# Substitutions in a minibinder against a Sphingobacterium RteC domain-containing protein

The site on this RteC domain-containing protein from Sphingobacterium posed a mixed chemical problem: a binder had to cover aromatic and aliphatic side chains on a helical surface while accommodating the lysines and glutamines among them. All structures were computed, and every outcome came from comparing modelled interfaces rather than from measurement.

Target sequence: MKYPLNKIIDKIHHQEEKFLSNSSCLIDAAKQMTFYLQGLLSAVKKYVLNEDLKNDEEEVQFFRTIKPQILGRLIYYNKVYRIDTTYAVTNGKMY

Starting binder, 63 residues: MSPIERAVRSYVRKVRKIKNAKSIEEAIDIFEEAREDVPRSLSKGDVLKVFPIVGYLNEKGDF

Here is the predicted structure of the unmutated complex.
């Protein structure tokens, strides 16, 4: 596998630190993080699930592993900061 | 064209290149670079307007 799970988790944590340290408002930081996670999930999904050219079984399995991690962070921001994530997750059934 | 509209178009153009990525690492790098360029030309409040718009366009399948 070319891109291990912990690298994506580290990117997510780094981005959380960046938004929290650079924002004067926690809600604005949470909004920025929500939109970052939505974009990250979309980018990986577009690559991994884009037809026969990207049918690497290890990459597909990697996506299936990281997807719940990203969705869990989106649910966290919805629950704690009440950020609307209807585009990504409302009850754990959507992406 | 407003600065926000320009930033949205620039972001969308850059992330459309993900279809040409040759690895997950490259796809993420393309996303990261496109996202990092947005705040350089906008106020903090304007940045908060760009990413809801691009999220909506992404949900519609525009890229």
């Amino acid at each position: 596998m070319k891109y291990p799970l912990n690298k994506i988790i580290d990117k997510i944590h780094h981005q959380e630190e960046k938004f929290l340290s650079n924002s004067s408002c926690l809600i604005d930081a949470a909004k920025q993080m929500t939109f970052y996670l939505q974009g990250l999930l979309s980018a990986v999904k577009k690559y991994v699930l884009n037809e026969d050219l990207k049918n690497d079984e290890e990459e597909v399995q990697f996506f299936r592993t990281i997807k719940p991690q990203i969705l869990g962070r989106l649910i966290y921001y919805n629950k704690v900061y009440r950020i609307d994530t209807t585009y990504a997750v409302t009850n754990g059934k959507m992406y | 064209m407003s600065p926000i509209e320009r930033a949205v178009r620039s972001y969308v153009r850059k992330v459309r290149k993900i279809k040409n990525a040759k690895s997950i690492e490259e796809a993420i790098d393309i996303f990261e670079e496109a996202r990092e360029d947005v705040p350089r030309s906008l106020s903090k409040g304007d940045v908060l307007k760009v990413f809801p718009i691009v999220g909506y366009l992404n949900e519609k399948g525009d890229f």

## Round 1: isoleucine 28 to lysine

Ile28, in the binder's second helix, lay against target Tyr3, Ile8, Lys11, Leu40 and Val44. With lysine, predicted binding was far weaker. No reliable complex emerged, probably because this largely nonpolar patch could not accommodate a charge.

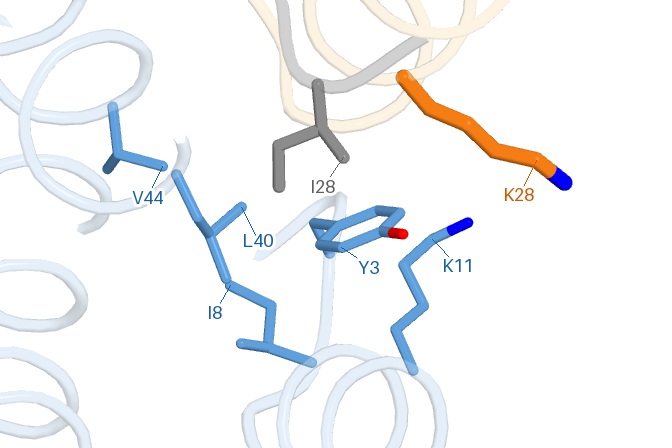
Isoleucine 28 (gray) to lysine (orange), overlaid on the earlier pose, with target Tyr3, Ile8, Leu40 and Val44 (blue). In every panel, a dashed line is a polar contact in that particular model; the description keeps to bonds found in a majority of the models.

## Round 2: alanine 27 to valine, glutamate 32 to aspartate, glutamate 36 to arginine, glutamate 59 to aspartate

Binder Ala27 touched target Tyr47, Glu32 hydrogen-bonded to target Tyr36, Glu36 paired with target Lys18, and Glu59 grazed target Ala88. The combination ranked far worse. Its placement was uncertain, and either crowding or lost polar contacts could have contributed.

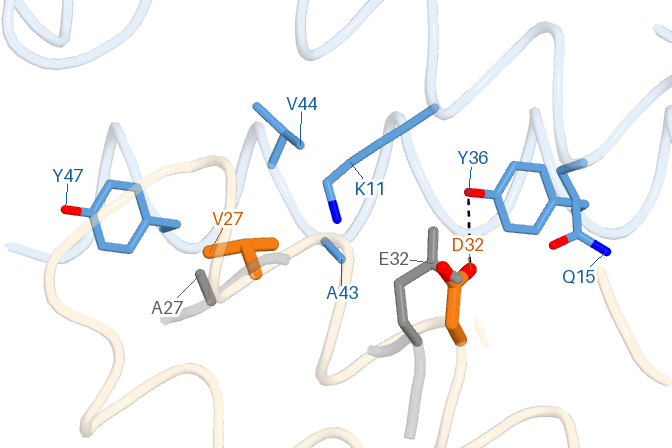
Glutamate 32 to aspartate and alanine 27 to valine, with target Tyr36 and Tyr47.

## Round 3: leucine 48 to histidine

Leu48, in the binder's third helix, rested on target Asp28. Histidine was predicted to boost binding greatly and was carried forward. It hydrogen-bonded to target Gln32, while contacts with target Lys7 and Lys46 appeared elsewhere, so the gain may have reflected a broader settling of the interface.

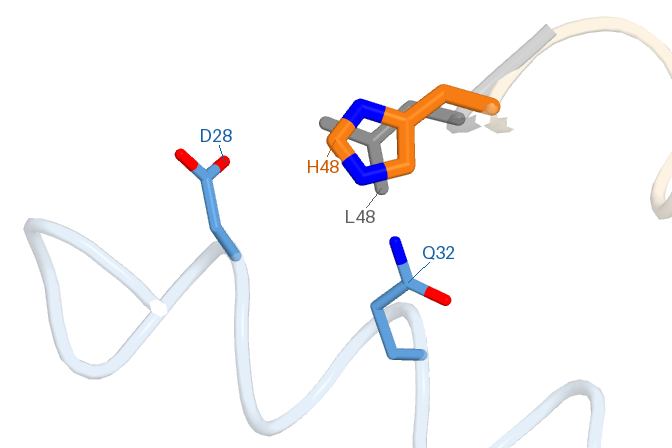
Leucine 48 to histidine, with target Asp28 and Gln32.

## Round 4: alanine 21 to leucine, isoleucine 24 to serine, phenylalanine 31 to methionine

Binder Ala21 and Ile24 met target Tyr47, with Ile24 also reaching target Val48, Glu59 and Phe62. Binder Phe31 covered target Tyr36, Gly39, Leu40 and Ala43. The modelled interaction got far weaker. No dependable pose remained; losing the aromatic ring was one possible cause.

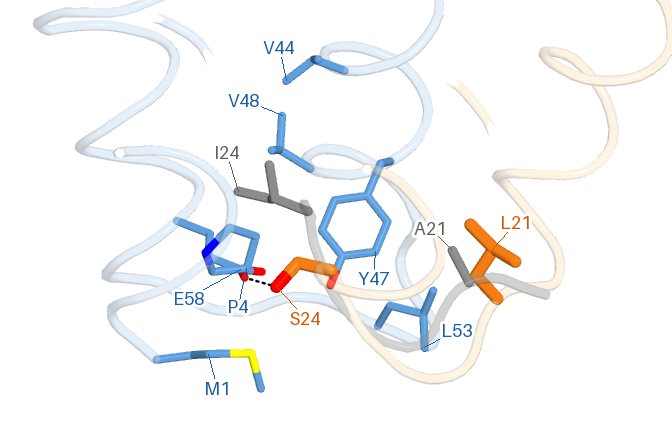
Isoleucine 24 to serine and alanine 21 to leucine, with target Tyr47 and Val48.

## Round 5: isoleucine 18 to methionine, isoleucine 24 to tyrosine, arginine 35 to lysine, phenylalanine 63 to glutamine

Binder Ile18, Ile24 and Phe63 gathered around target Lys46 and Tyr47, and binder Arg35 touched target Tyr36. These substitutions were predicted to impair binding severely. The binder could not be placed reliably. Tyrosine may have been too bulky, but its effect was not isolated.

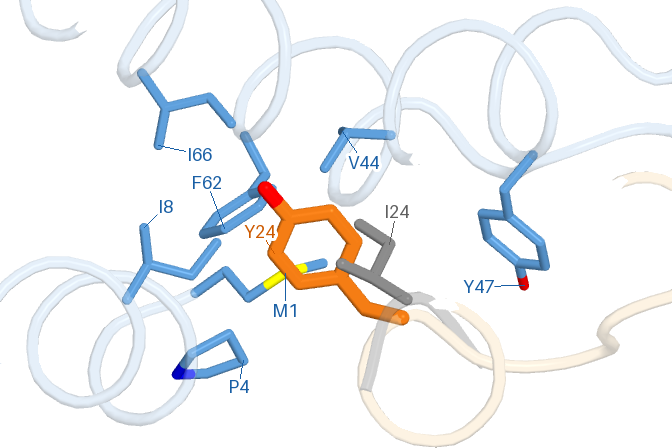
Isoleucine 24 to tyrosine, overlaid on the earlier pose, with target Val44, Tyr47 and Phe62.

## Round 6: glutamate 59 to arginine

Binder Glu59 leaned on target Tyr87 from the third helix. Reversing its charge left the ranking about level, and glutamate stayed. Arginine made the same contact, suggesting that charge mattered little there.

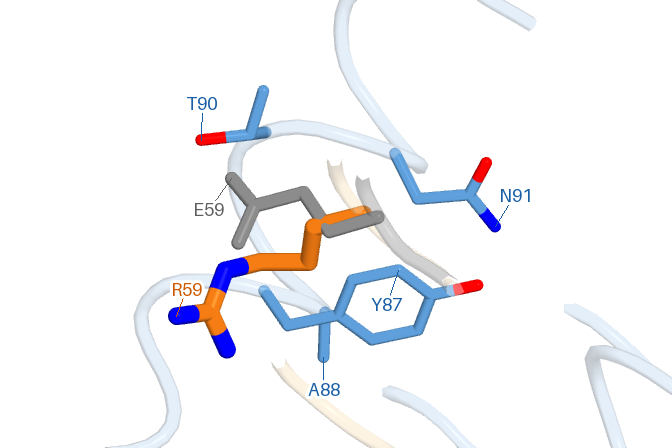
Glutamate 59 to arginine, with target Tyr87 and Ala88.

## Round 7: lysine 44 to threonine

In the same helix, binder Lys44 hydrogen-bonded to the backbone of target Asn22. Predicted binding hardly moved, and the substitution was set aside. Threonine found no lasting partner, so that bond appeared dispensable.

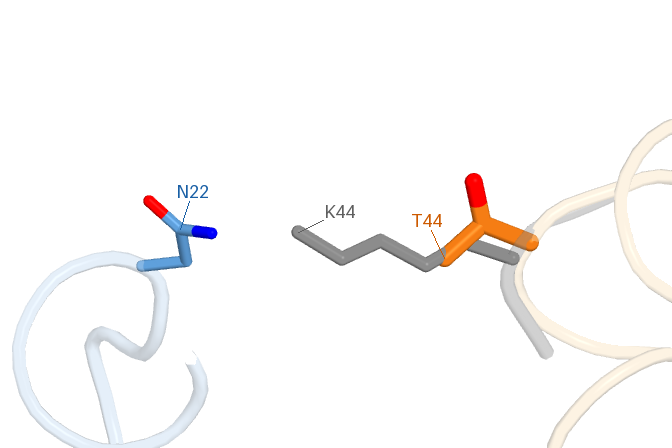
Lysine 44 to threonine, with target Asn22.

## Round 8: glutamate 25 to aspartate

Glu25, in the binder's second helix, touched target Tyr3 and formed a salt bridge with target Lys7. The shorter acid ranked about equally and was not adopted. Both contacts survived, which probably explained the tie.

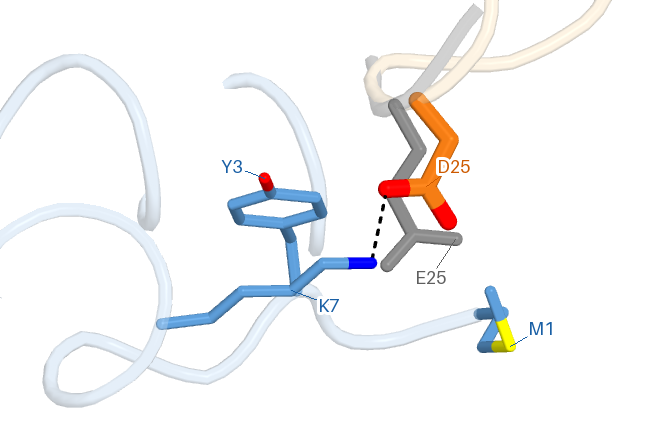
Glutamate 25 to aspartate, with target Tyr3 and Lys7.

## Round 9: isoleucine 24 to alanine

Binder Ile24 sat among target Tyr47, Val48, Glu59 and Phe62. The modelled interaction was essentially unchanged, and isoleucine stayed. Alanine touched target Tyr3, Tyr47 and Phe62 and made a backbone hydrogen bond to that Tyr47, so bulk seemed unnecessary. Binder His48 lost its bond to target Gln32 without evident cost.

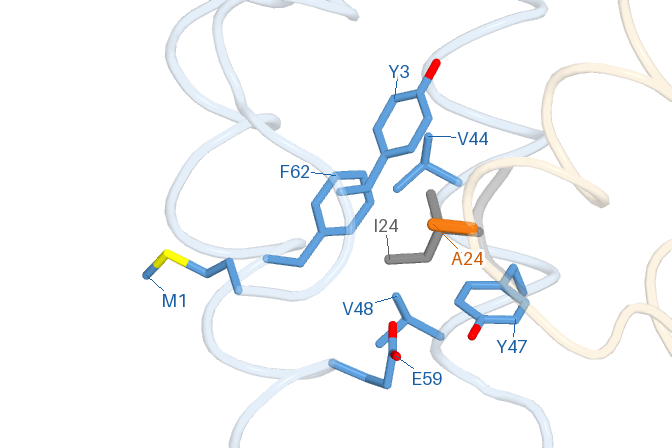
Isoleucine 24 to alanine, with target Tyr3, Tyr47 and Phe62.

## Round 10: alanine 21 to glutamine, lysine 22 to arginine, glutamate 25 to leucine

In the binder's loop, Ala21 rested on target Tyr47 and Lys22 brushed it; binder Glu25 paired with target Lys7. Predicted binding was weaker. The Lys7 salt bridge and several other contacts vanished, perhaps outweighing a new backbone bond to target Tyr47 and a salt bridge to target Lys11.

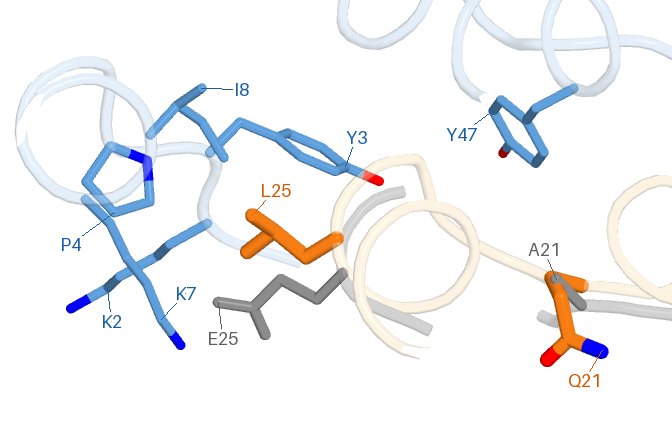
Glutamate 25 to leucine and alanine 21 to glutamine, with target Lys7 and Tyr47.

## Round 11: arginine 35 to phenylalanine, histidine 48 to leucine, glutamate 59 to arginine

Binder Arg35, His48 and Glu59 contacted target Tyr36, Gln32 and Tyr87, respectively. The trio ranked better and became the best design so far. The new phenylalanine joined target Phe19, Phe35 and Tyr36, while the restored leucine touched target Asp28 and Gln32. Aromatic packing was a plausible explanation, since binder Arg59 had been neutral alone, but it was not tested separately.

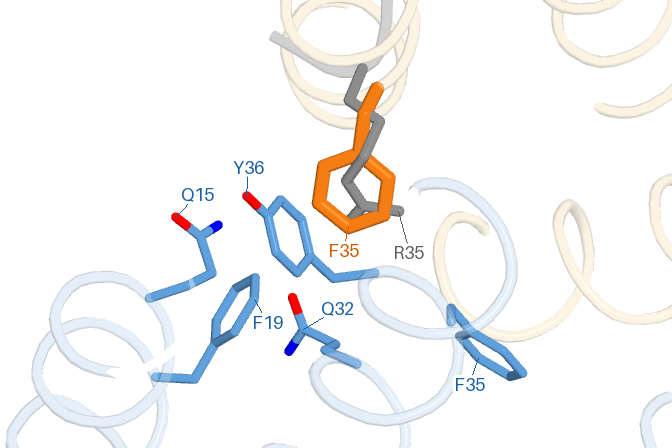
Arginine 35 to phenylalanine, with target Phe19, Phe35 and Tyr36.

## Round 12: lysine 14 to glutamine, glutamate 25 to aspartate, lysine 44 to threonine, asparagine 58 to aspartate

Binder Lys14 and Lys44 had no steady partners, Glu25 paired with target Lys7, and Asn58 hydrogen-bonded to target Lys46. Together the substitutions were predicted to improve binding, and all were kept. Binder Asp58 formed a salt bridge with target Lys46 and a hydrogen bond with target Ser42. That pairing may have helped, although the credit belonged to the group.

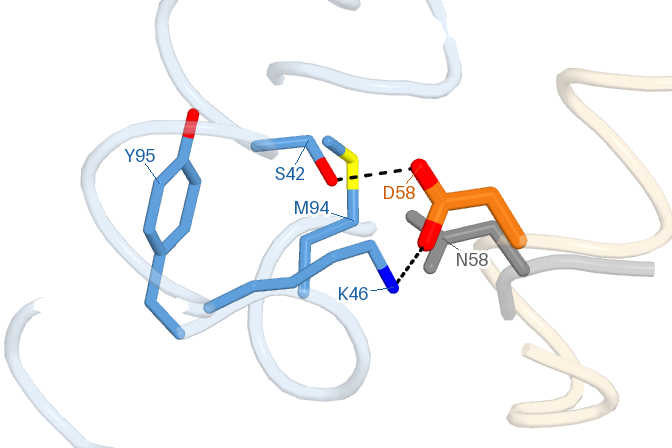
Asparagine 58 to aspartate, with target Ser42 and Lys46.

## Round 13: lysine 22 to tyrosine, phenylalanine 31 to histidine, arginine 59 to valine

The backbone of binder Lys22 bonded to target Tyr47, Phe31 covered the patch around target Gly39, and Arg59 touched target Tyr87. This variant ranked far worse. It lacked a trustworthy pose, possibly because polar histidine suited that nonpolar patch poorly.

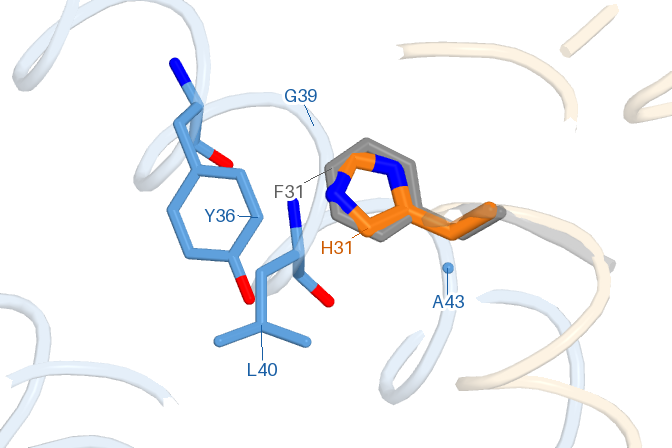
Phenylalanine 31 to histidine, with target Tyr36, Gly39, Leu40 and Ala43.

## Round 14: valine 47 to serine

Val47, in the binder's third helix, only skimmed target Gln32. Serine made little difference to predicted binding and was not retained. It held no stable contact, consistent with a peripheral position.

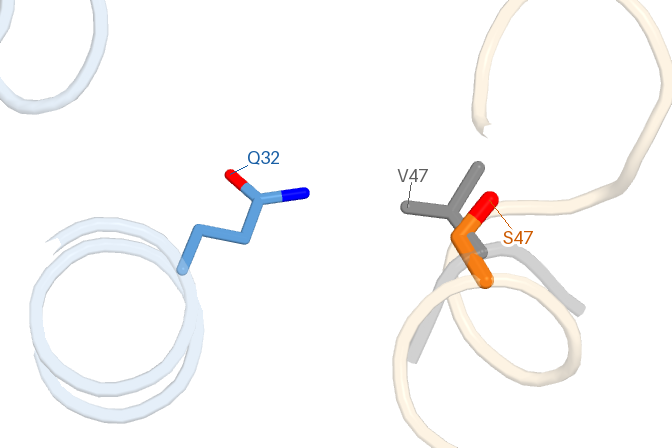
Valine 47 to serine, with target Gln32.

## Round 15: alanine 21 to leucine, aspartate 25 to glutamine, phenylalanine 35 to leucine, proline 52 to glycine

Binder Ala21 met target Tyr47, Asp25 paired with target Lys7, and binder Phe35 and Pro52 both touched target Phe35. The modelled interaction became much weaker. No convincing complex formed; reduced aromatic packing, a lost charge or crowding at the loop might each have contributed.

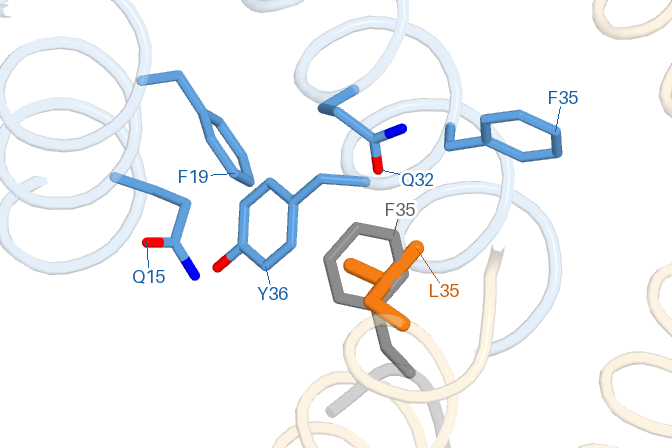
Phenylalanine 35 to leucine, with target Phe19, Phe35 and Tyr36.

## Round 16: alanine 27 to glycine

Ala27, in the binder's second helix, pressed against target Tyr47. Removing its methyl group was predicted to diminish binding sharply. That contact disappeared, and binder Ile24 lost target Glu59 and Phe62. Glycine probably left a gap and may also have loosened the helix.

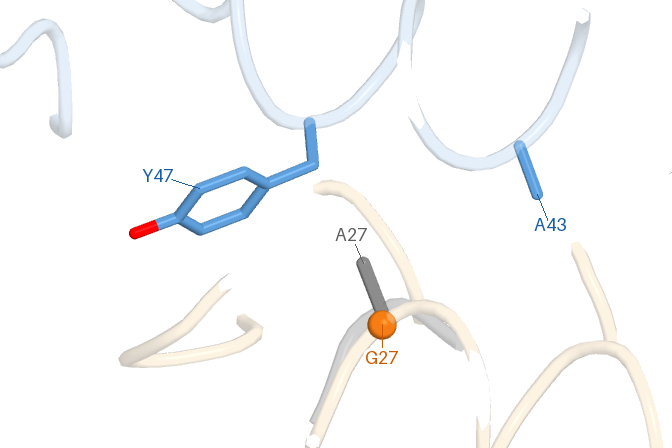
Alanine 27 to glycine, with target Ala43 and Tyr47.

## Round 17: isoleucine 24 to threonine, aspartate 25 to phenylalanine, glycine 55 to histidine, phenylalanine 63 to tryptophan

Binder Ile24 and Asp25 adjoined target Tyr3, with Asp25 also bridging to target Lys7. Binder Gly55 had no steady partner, and Phe63 held target Lys46. The ranking stayed about the same, so none was kept. The new phenylalanine spread across target Tyr3, Lys7, Ile8 and Phe62, and histidine hydrogen-bonded to target Gln38, perhaps offsetting the lost salt bridge.

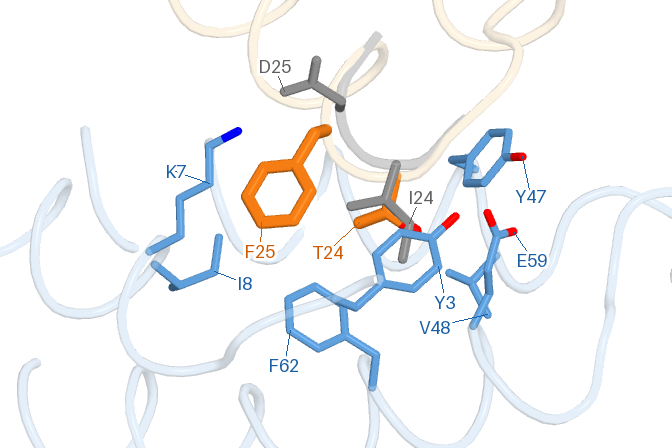
Isoleucine 24 to threonine and aspartate 25 to phenylalanine, with target Tyr3, Lys7 and Phe62.

## The final design and what the predictions favored

The best design overall came from round 12 and ranked far better than the start. It carried Gln14, Asp25, Phe35, Thr44, Asp58 and Arg59, with position 48 back at leucine.

Final sequence: MSPIERAVRSYVRQVRKIKNAKSIDEAIDIFEEAFEDVPRSLSTGDVLKVFPIVGYLDRKGDF

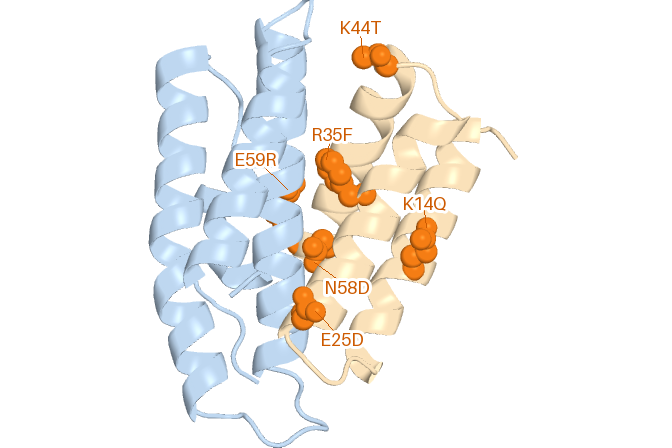
The final complex, with the target pale blue, the binder pale orange and side chains differing from the start as orange spheres.

The predictions favored a nonpolar face on the binder's second helix: a small Ala27 against target Tyr47, an aliphatic Ile28 against target Leu40 and Val44, an aromatic Phe31 over target Gly39 and Ala43, and another ring at position 35 among target Phe19, Phe35 and Tyr36. Single substitutions supported the choices at 27 and 28, whereas the evidence for both rings came from grouped changes.

Around that face, they favored acids at binder positions 25 and 58, opposite target Lys7 and Lys46, although one combination tolerated phenylalanine at 25. Binder positions 44, 47 and 59 accepted change, and 24 could shrink to alanine. The predictions argued most clearly against lysine at 28 and glycine at 27, and more tentatively against replacing either ring or enlarging residues 21 and 24.